Scientist: The target is a barstar (barnase inhibitor) domain-containing protein from Pseudoduganella plicata.

Target sequence: MPRVNGPGEFVGFVKSGVSSVDDLFAELDRALAFPWYFGGNWNAVSDCLRDFQWRQETEIALVHQDVPGIANDELVLYLEILIYCILDWKKDGTRRFAVFSPSSAKAVLREIC

Starting minibinder: MSLLKKYLREAEKYPDFENSDIVGVIEHEEKYVVMVKIDGYIVFTSVDKEIYKKVKKQYNKNQ

The two are predicted to dock like this:
């Protein structure tokens, strides 16, 4: 994990070249250091991203170096999970979760909006 | 300033964006997410209601 400035900040990077949903799960696990009990499925991803309870940072970013190379309906599901996890974080008010996507994802993001 | 804080602070200055950098806005149960293009990224982040209103107003002008 690259060190970012400030003790309350964490940045995880999803590398380019992800070519399957299972590869995406493994990359998220690596990039965000998911807890040992991570089950490698969409519900597990959603549960982890909603609260980040294994981390202490108050500001977390998930940065995608490229659009994951997975089927469009799986990509839509992934992006929806990210958006709703960000929405749930606002309940707490003390921590922030931000997602960075390459601009090439614009069309699929507009479909979700 | 850290990378995360830089991008979050740029997102909070959405009223200063004059153009179509806004990709989308989402409201659900009094919670707000904006998606804005910054430096080759589209950044999703939560914002308060006042920022959301300003971003949504600008987004609607560009549609």

All structures and effects here are computed predictions, not measurements.

Does M35S+S46P make the binder stick better?

Colleague: No, predicted binding is far worse. Binder M35 originally rests against target I83, L109 and C113, and S46 hydrogen-bonds to the backbone of target R96. The mutant has no reliable pose, so explanations are tentative: serine gives up hydrophobic bulk, and proline may distort the strand.

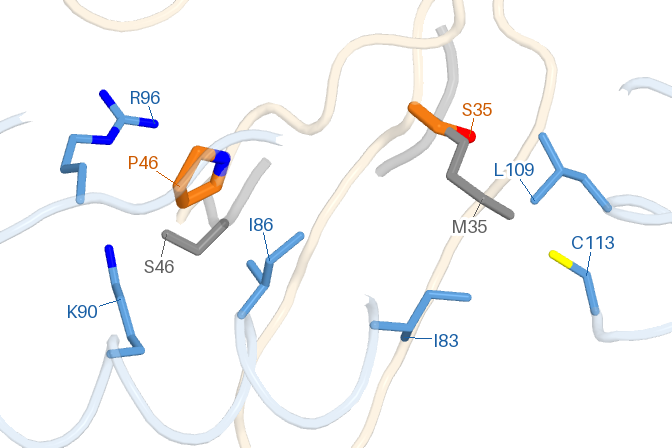
M35S+S46P near target I83, R96, L109 and C113, overlaid on the earlier pose, with old side chains gray, new ones orange and target residues blue. The close-ups each come from a single predicted structure, whose polar contacts are dashed; some don't hold up in repeat predictions, and the text doesn't count them.

Scientist: Is V23F+I42Q a gain-of-affinity change?

Colleague: No, predicted affinity falls sharply. Binder position 23 still touches target K106. Q42 keeps the backbone pairing with target S101 but loses isoleucine's contact with L109, and nearby hydrophobic contacts go too. A polar amide probably suits that spot poorly, though F23 may contribute.

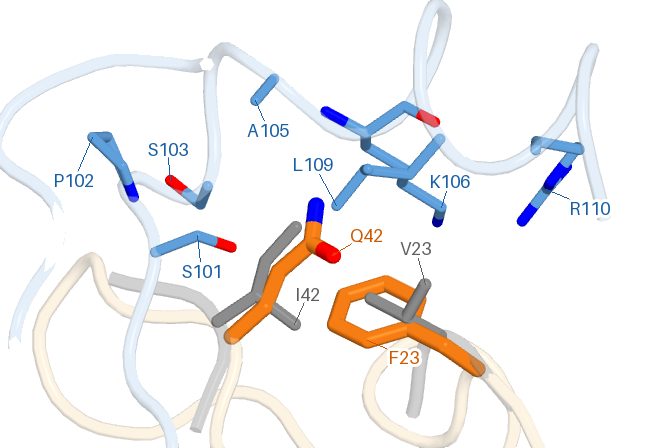
V23F+I42Q beside target S101, S103, K106 and L109.

Scientist: Does V23Y+V33A improve recognition of the target?

Colleague: No, predicted recognition worsens. Binder Y23 meets target K106 as valine does, but A33 hardly reaches target I86 and L87, which valine covers. Alanine may leave that hydrophobic patch underfilled, although the tyrosine's effect can't be separated.

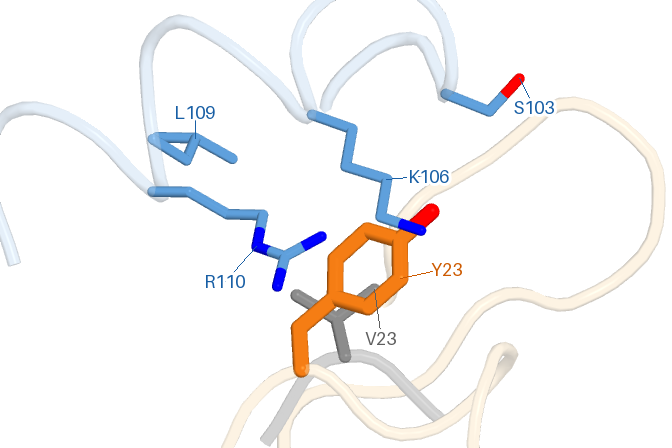
V23Y near target K106, L109 and R110.

Scientist: Rate L4Y+V43M+Y59E: helps, hurts, or neutral?

Colleague: Neutral, as modelled. Binder position 4 keeps target A61 and trades E59 for V11 and F100. M43 lies against target F100, like valine, and binder position 59 is peripheral either way. The starting design remains the running best.

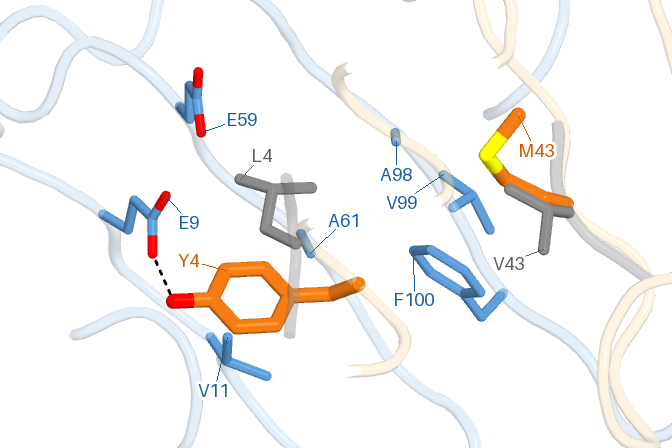
L4Y+V43M near target V11, E59, A61 and F100.

Scientist: Does L3N+K5F tighten binding?

Colleague: Yes, predicted binding improves. Binder position 3 has no lasting contact before or after. K5 forms a salt bridge with target E9, whereas F5 spreads across target E9, F10, V11, E59, I60 and A61, and binder R9 takes over the bridge. Covering those strands with a ring plausibly helps, though N3 isn't tested alone. This becomes the running best.

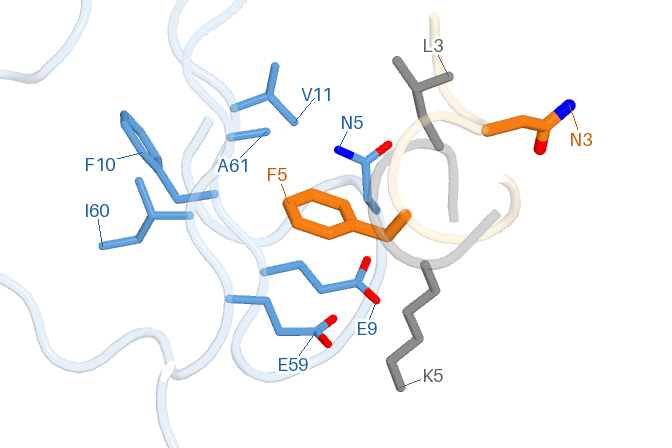
L3N+K5F beside target E9, F10, V11, E59, I60 and A61.

Scientist: Does F5L+K31E raise affinity?

Colleague: No, predicted affinity is about unchanged. Binder L5 covers only target E9 and A61. Binder position 31 shifts from target L87 to K90 and K91, and binder E29 gains a salt bridge with K91. Those gains may offset the smaller footprint.

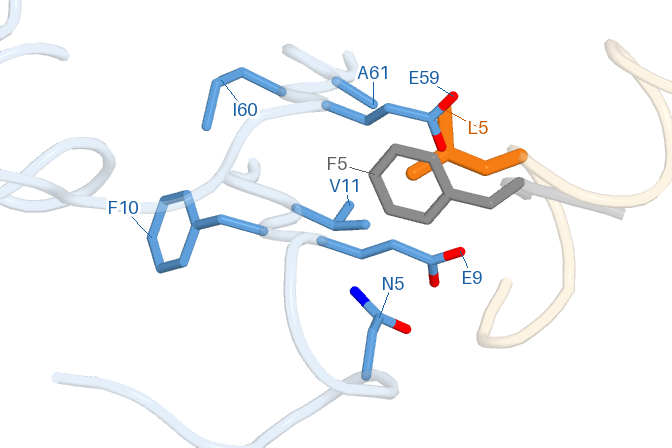
F5L near target E9, V11, E59 and A61.

Scientist: Is the target better recognized with E12K+K37M?

Colleague: No, recognition is predicted to worsen. Binder E12's salt bridge with target R96 gives way to neighboring positive charges. M37 touches target S103 and removes a similar repulsion with K106, which should be favorable, so the charge reversal is the likelier cause.

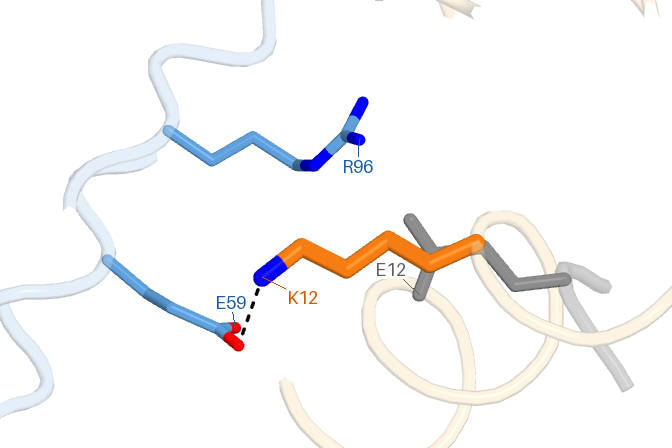
E12K beside target E59 and R96.

Scientist: Does Y32V+I42S help or hurt?

Colleague: It hurts badly in the prediction. Binder Y32 only grazes target L87, and valine makes no stable contact. S42 retains the backbone bonds to target S101 but loses isoleucine's packing against S103, K106 and L109. Together with the I42Q mutant, this suggests that strand pairing needs hydrophobic support here.

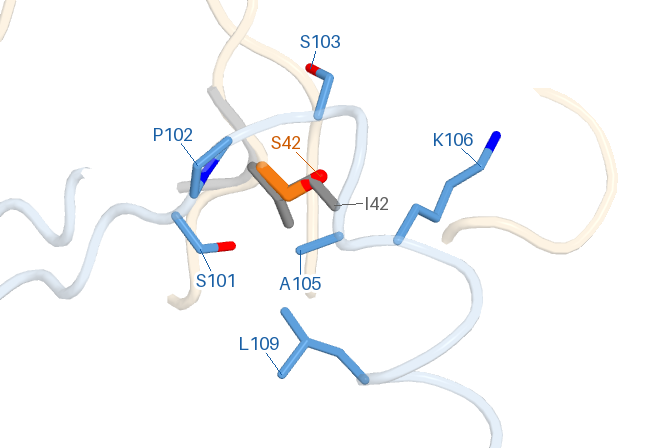
I42S near target S101, S103, K106 and L109.

Scientist: Does S2Q+V23I make the binder hold on better?

Colleague: No, predicted binding stays roughly where it is. Binder position 2 just brushes target N5 either way, and I23 meets target K106 as valine does. Such a conservative swap appears tolerated.

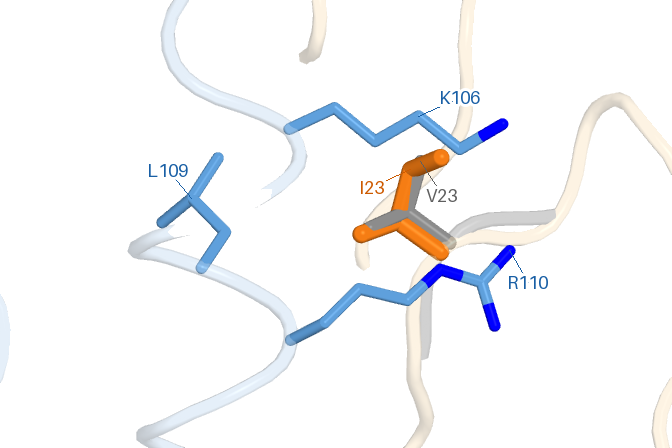
V23I beside target K106, L109 and R110.

Scientist: Is F5L+T45L an affinity gain?

Colleague: No, it reduces predicted affinity. Binder L5 touches only target E9 and E59. T45 hydrogen-bonds to the backbone of target F97 and contacts A98, while leucine does neither. Since F5L is tolerated alongside K31E, losing threonine may matter, or L5 may simply lack compensation here.

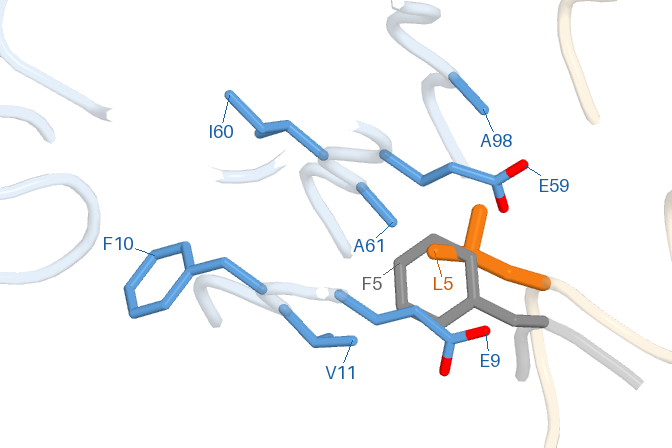
F5L near target E9, V11, E59 and A61.

Scientist: Does K31V+V33M confer better recognition?

Colleague: No, modelled recognition declines. Binder V31 keeps lysine's contact with target L87. Position 33 moves from target I86 and L87 to I83 and I86, while binder M35 loses I83. The longer side chain may crowd its neighbor, so valine perhaps fits better than either methionine or alanine.

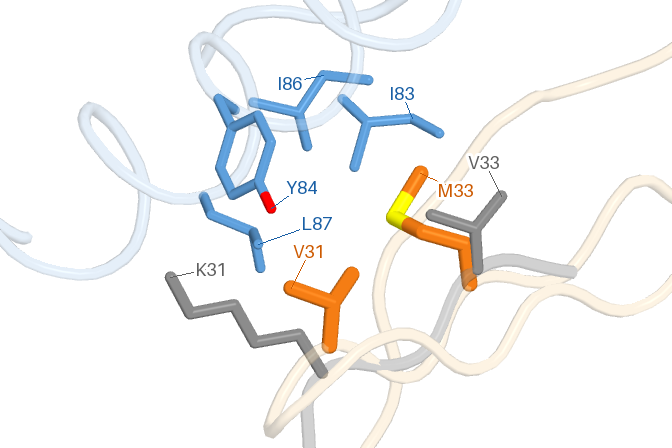
K31V+V33M near target I83, I86 and L87, with the old binder overlaid on the new pose.

Scientist: How would you rate F5P+R9H+V43S?

Colleague: Neutral, by prediction. Binder P5 leaves phenylalanine's patch for target F100 and a backbone bond to R3. H9 replaces salt bridges to target E9 and E59 with hydrogen bonds to E59 and R96, and S43 still touches F100. The binder's first helix seems to find another seating, so F5 isn't indispensable.

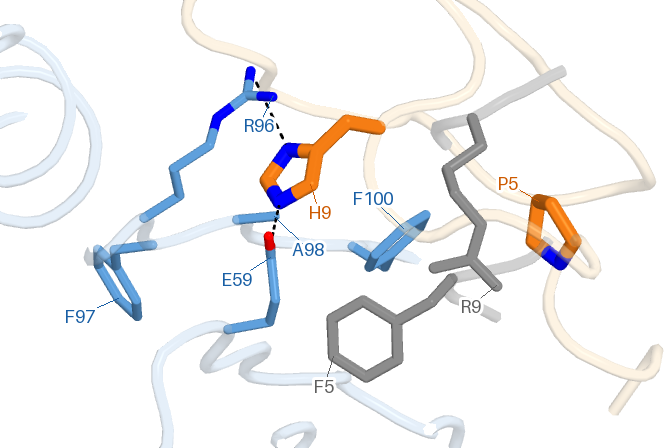
F5P+R9H near target E59, R96, A98 and F100, with the old binder overlaid on the new pose.

Scientist: Does L4M+Y7A+F44I strengthen binding?

Colleague: Yes, predicted binding improves. Binder position 4 keeps target F100 and swaps V11 for V63, while position 7 has no persistent contact either way. I44 retains target I86, L109 and the backbone pairing with V99, but loses L82 and I83. Isoleucine generally favors strands, yet the contacts don't clearly explain the gain. All three changes enter the running best.

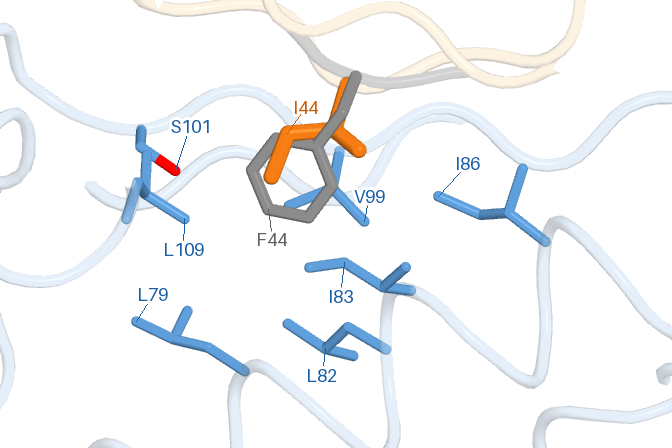
F44I among target L82, I83, I86, V99 and L109.

Scientist: Does L8W+T45N increase affinity?

Colleague: No, predicted affinity drops. Binder L8 leans on target R96, and tryptophan extends to E59, I60, F97 and A98 as well. Position 45 makes only glancing contacts before and after. Broader contact doesn't guarantee a better fit, and the cause is unclear.

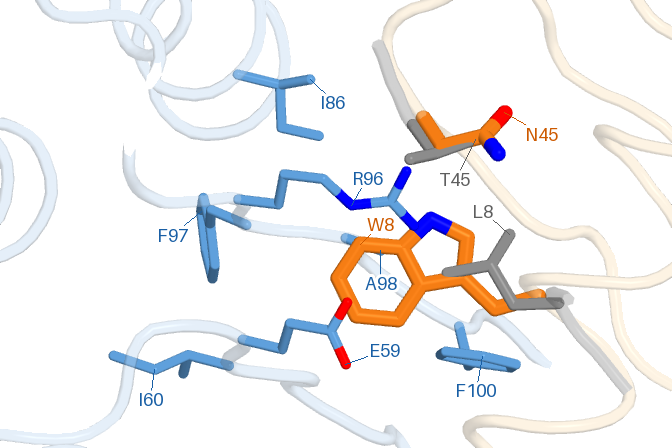
L8W+T45N near target E59, I60, R96, F97 and A98.

Scientist: Does M1S+G24A sharpen recognition?

Colleague: Yes, predicted recognition improves. Binder S1 hydrogen-bonds to target E9, where methionine merely rests against it. A24 puts a methyl group against target C113, which glycine scarcely reaches, and binder V23 shifts from target K106 to L109 and R110. Either small adjustment could help, and both join the running best.

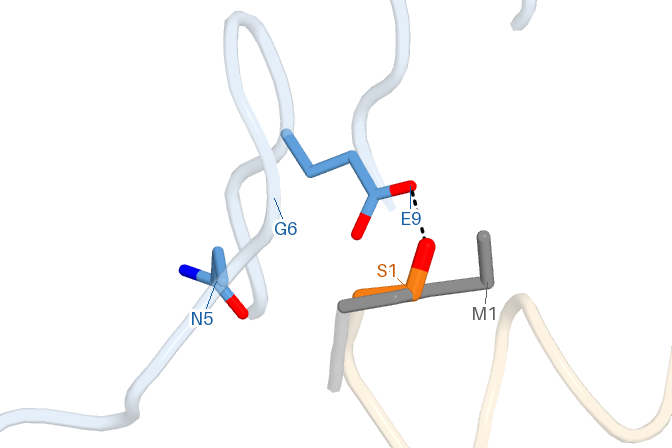
M1S near target N5, G6 and E9.

Scientist: What about M4F+F5P: helpful, harmful or neutral?

Colleague: Harmful, as computed. Binder F4 meets target F13, V63 and F100, just as methionine does. P5 keeps target E9 and V11 but loses E59, I60 and A61. Unlike in the earlier proline mutant, there may be too little compensation for the lost ring.

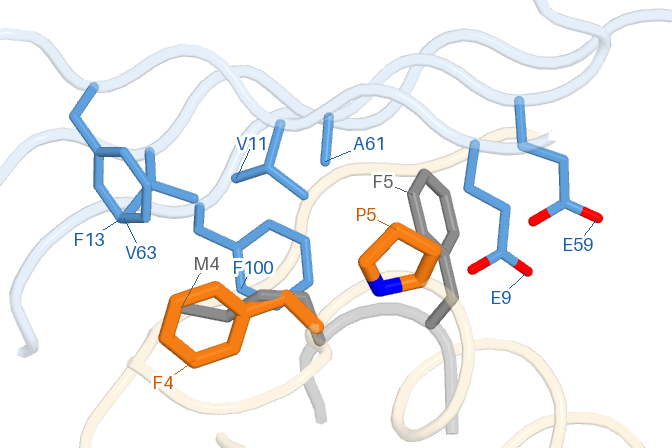
M4F+F5P near target V11, F13, A61, V63 and F100.

Scientist: Does the binder stick better with L8R+K13N?

Colleague: No, predicted binding weakens. Binder R8 gains a salt bridge with target E59, but puts positive charge beside R96, where leucine is neutral. Binder position 13 stays out of contact. Repulsion may outweigh the new bridge.

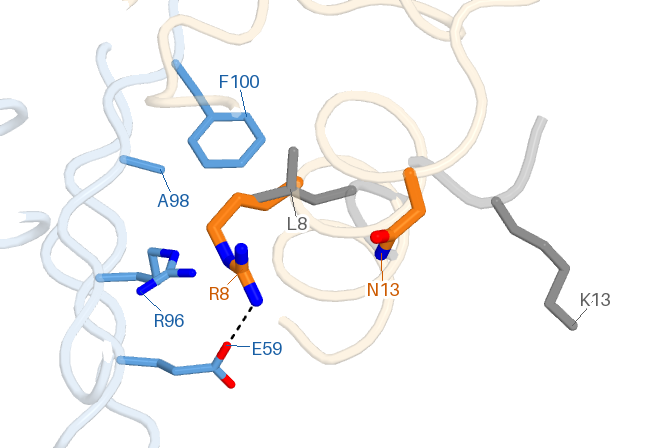
L8R+K13N near target E59, R96 and A98.

Scientist: Does F5P+L8R bring a gain in affinity?

Colleague: No, predicted affinity falls steeply. Binder F5 and L8 normally cover target E9, V11, E59, I60, A61 and R96, but neither replacement holds any contact. Binder R9 also loses its salt bridges, suggesting that this part of the helix lifts away.

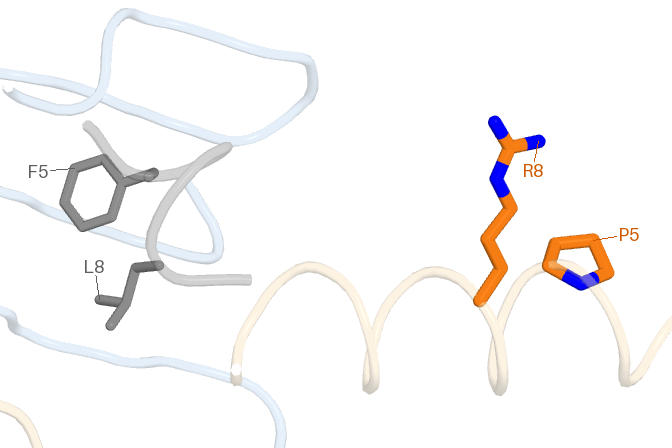
F5P+L8R with the old binder overlaid on the new pose and no target residue close enough to draw.

Scientist: Does E12P+Y41R improve recognition?

Colleague: No, predicted recognition is far worse. Binder P12 loses the salt bridge with target R96 and may disrupt the helix. R41 still touches target F100, but replaces an aromatic partner with a charged one. Either could be costly.

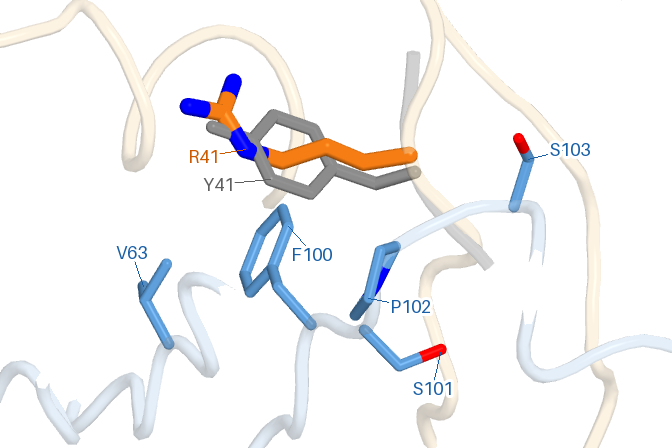
Y41R near target V63, F100 and S101.

Scientist: Which design is best overall?

Colleague: The one carrying M1S+L3N+L4M+K5F+Y7A+G24A+F44I. It is predicted to bind far better than the start, with a confidently modelled interface.

Final sequence: SSNMFKALREAEKYPDFENSDIVAVIEHEEKYVVMVKIDGYIVITSVDKEIYKKVKKQYNKNQ

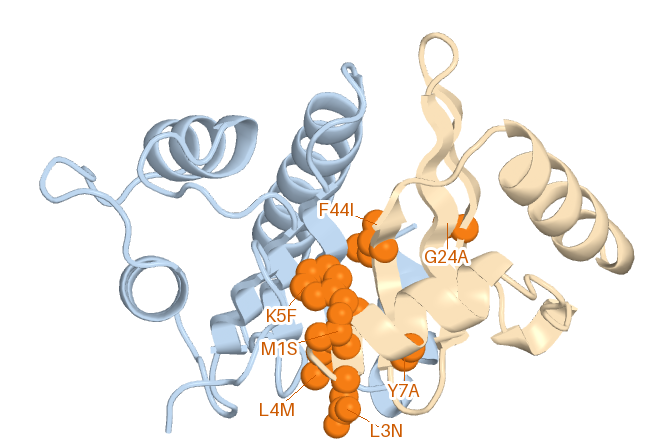
The final complex, with the target pale blue, the binder pale orange and side chains that differ from the start as orange spheres.

Scientist: What does this target want from a binder?

Colleague: The predictions favor a strand that pairs with the backbone of target V99 and S101 through binder I44 and I42, backed by hydrophobic side chains. Binder I42 and M35 meet target L109, V33 and I44 meet I86, small A24 meets C113, and aromatic Y41 meets F100.

On the binder's first helix, they favor M4 against target V63 and F100, a ring at position 5 over V11 and A61, and neutral L8 and acidic E12 beside R96. Binder S1 offers target E9 a hydrogen bond, and R9 pairs with E9 and E59. Binder position 43 seems permissive.

They argue against polar residues at binder positions 35 and 42, resizing V33, replacing T45 with leucine or asparagine, positive charge beside target R96, and, in most contexts, proline in the helix or pairing strand. Every mutant combines changes, so these individual preferences remain inferences.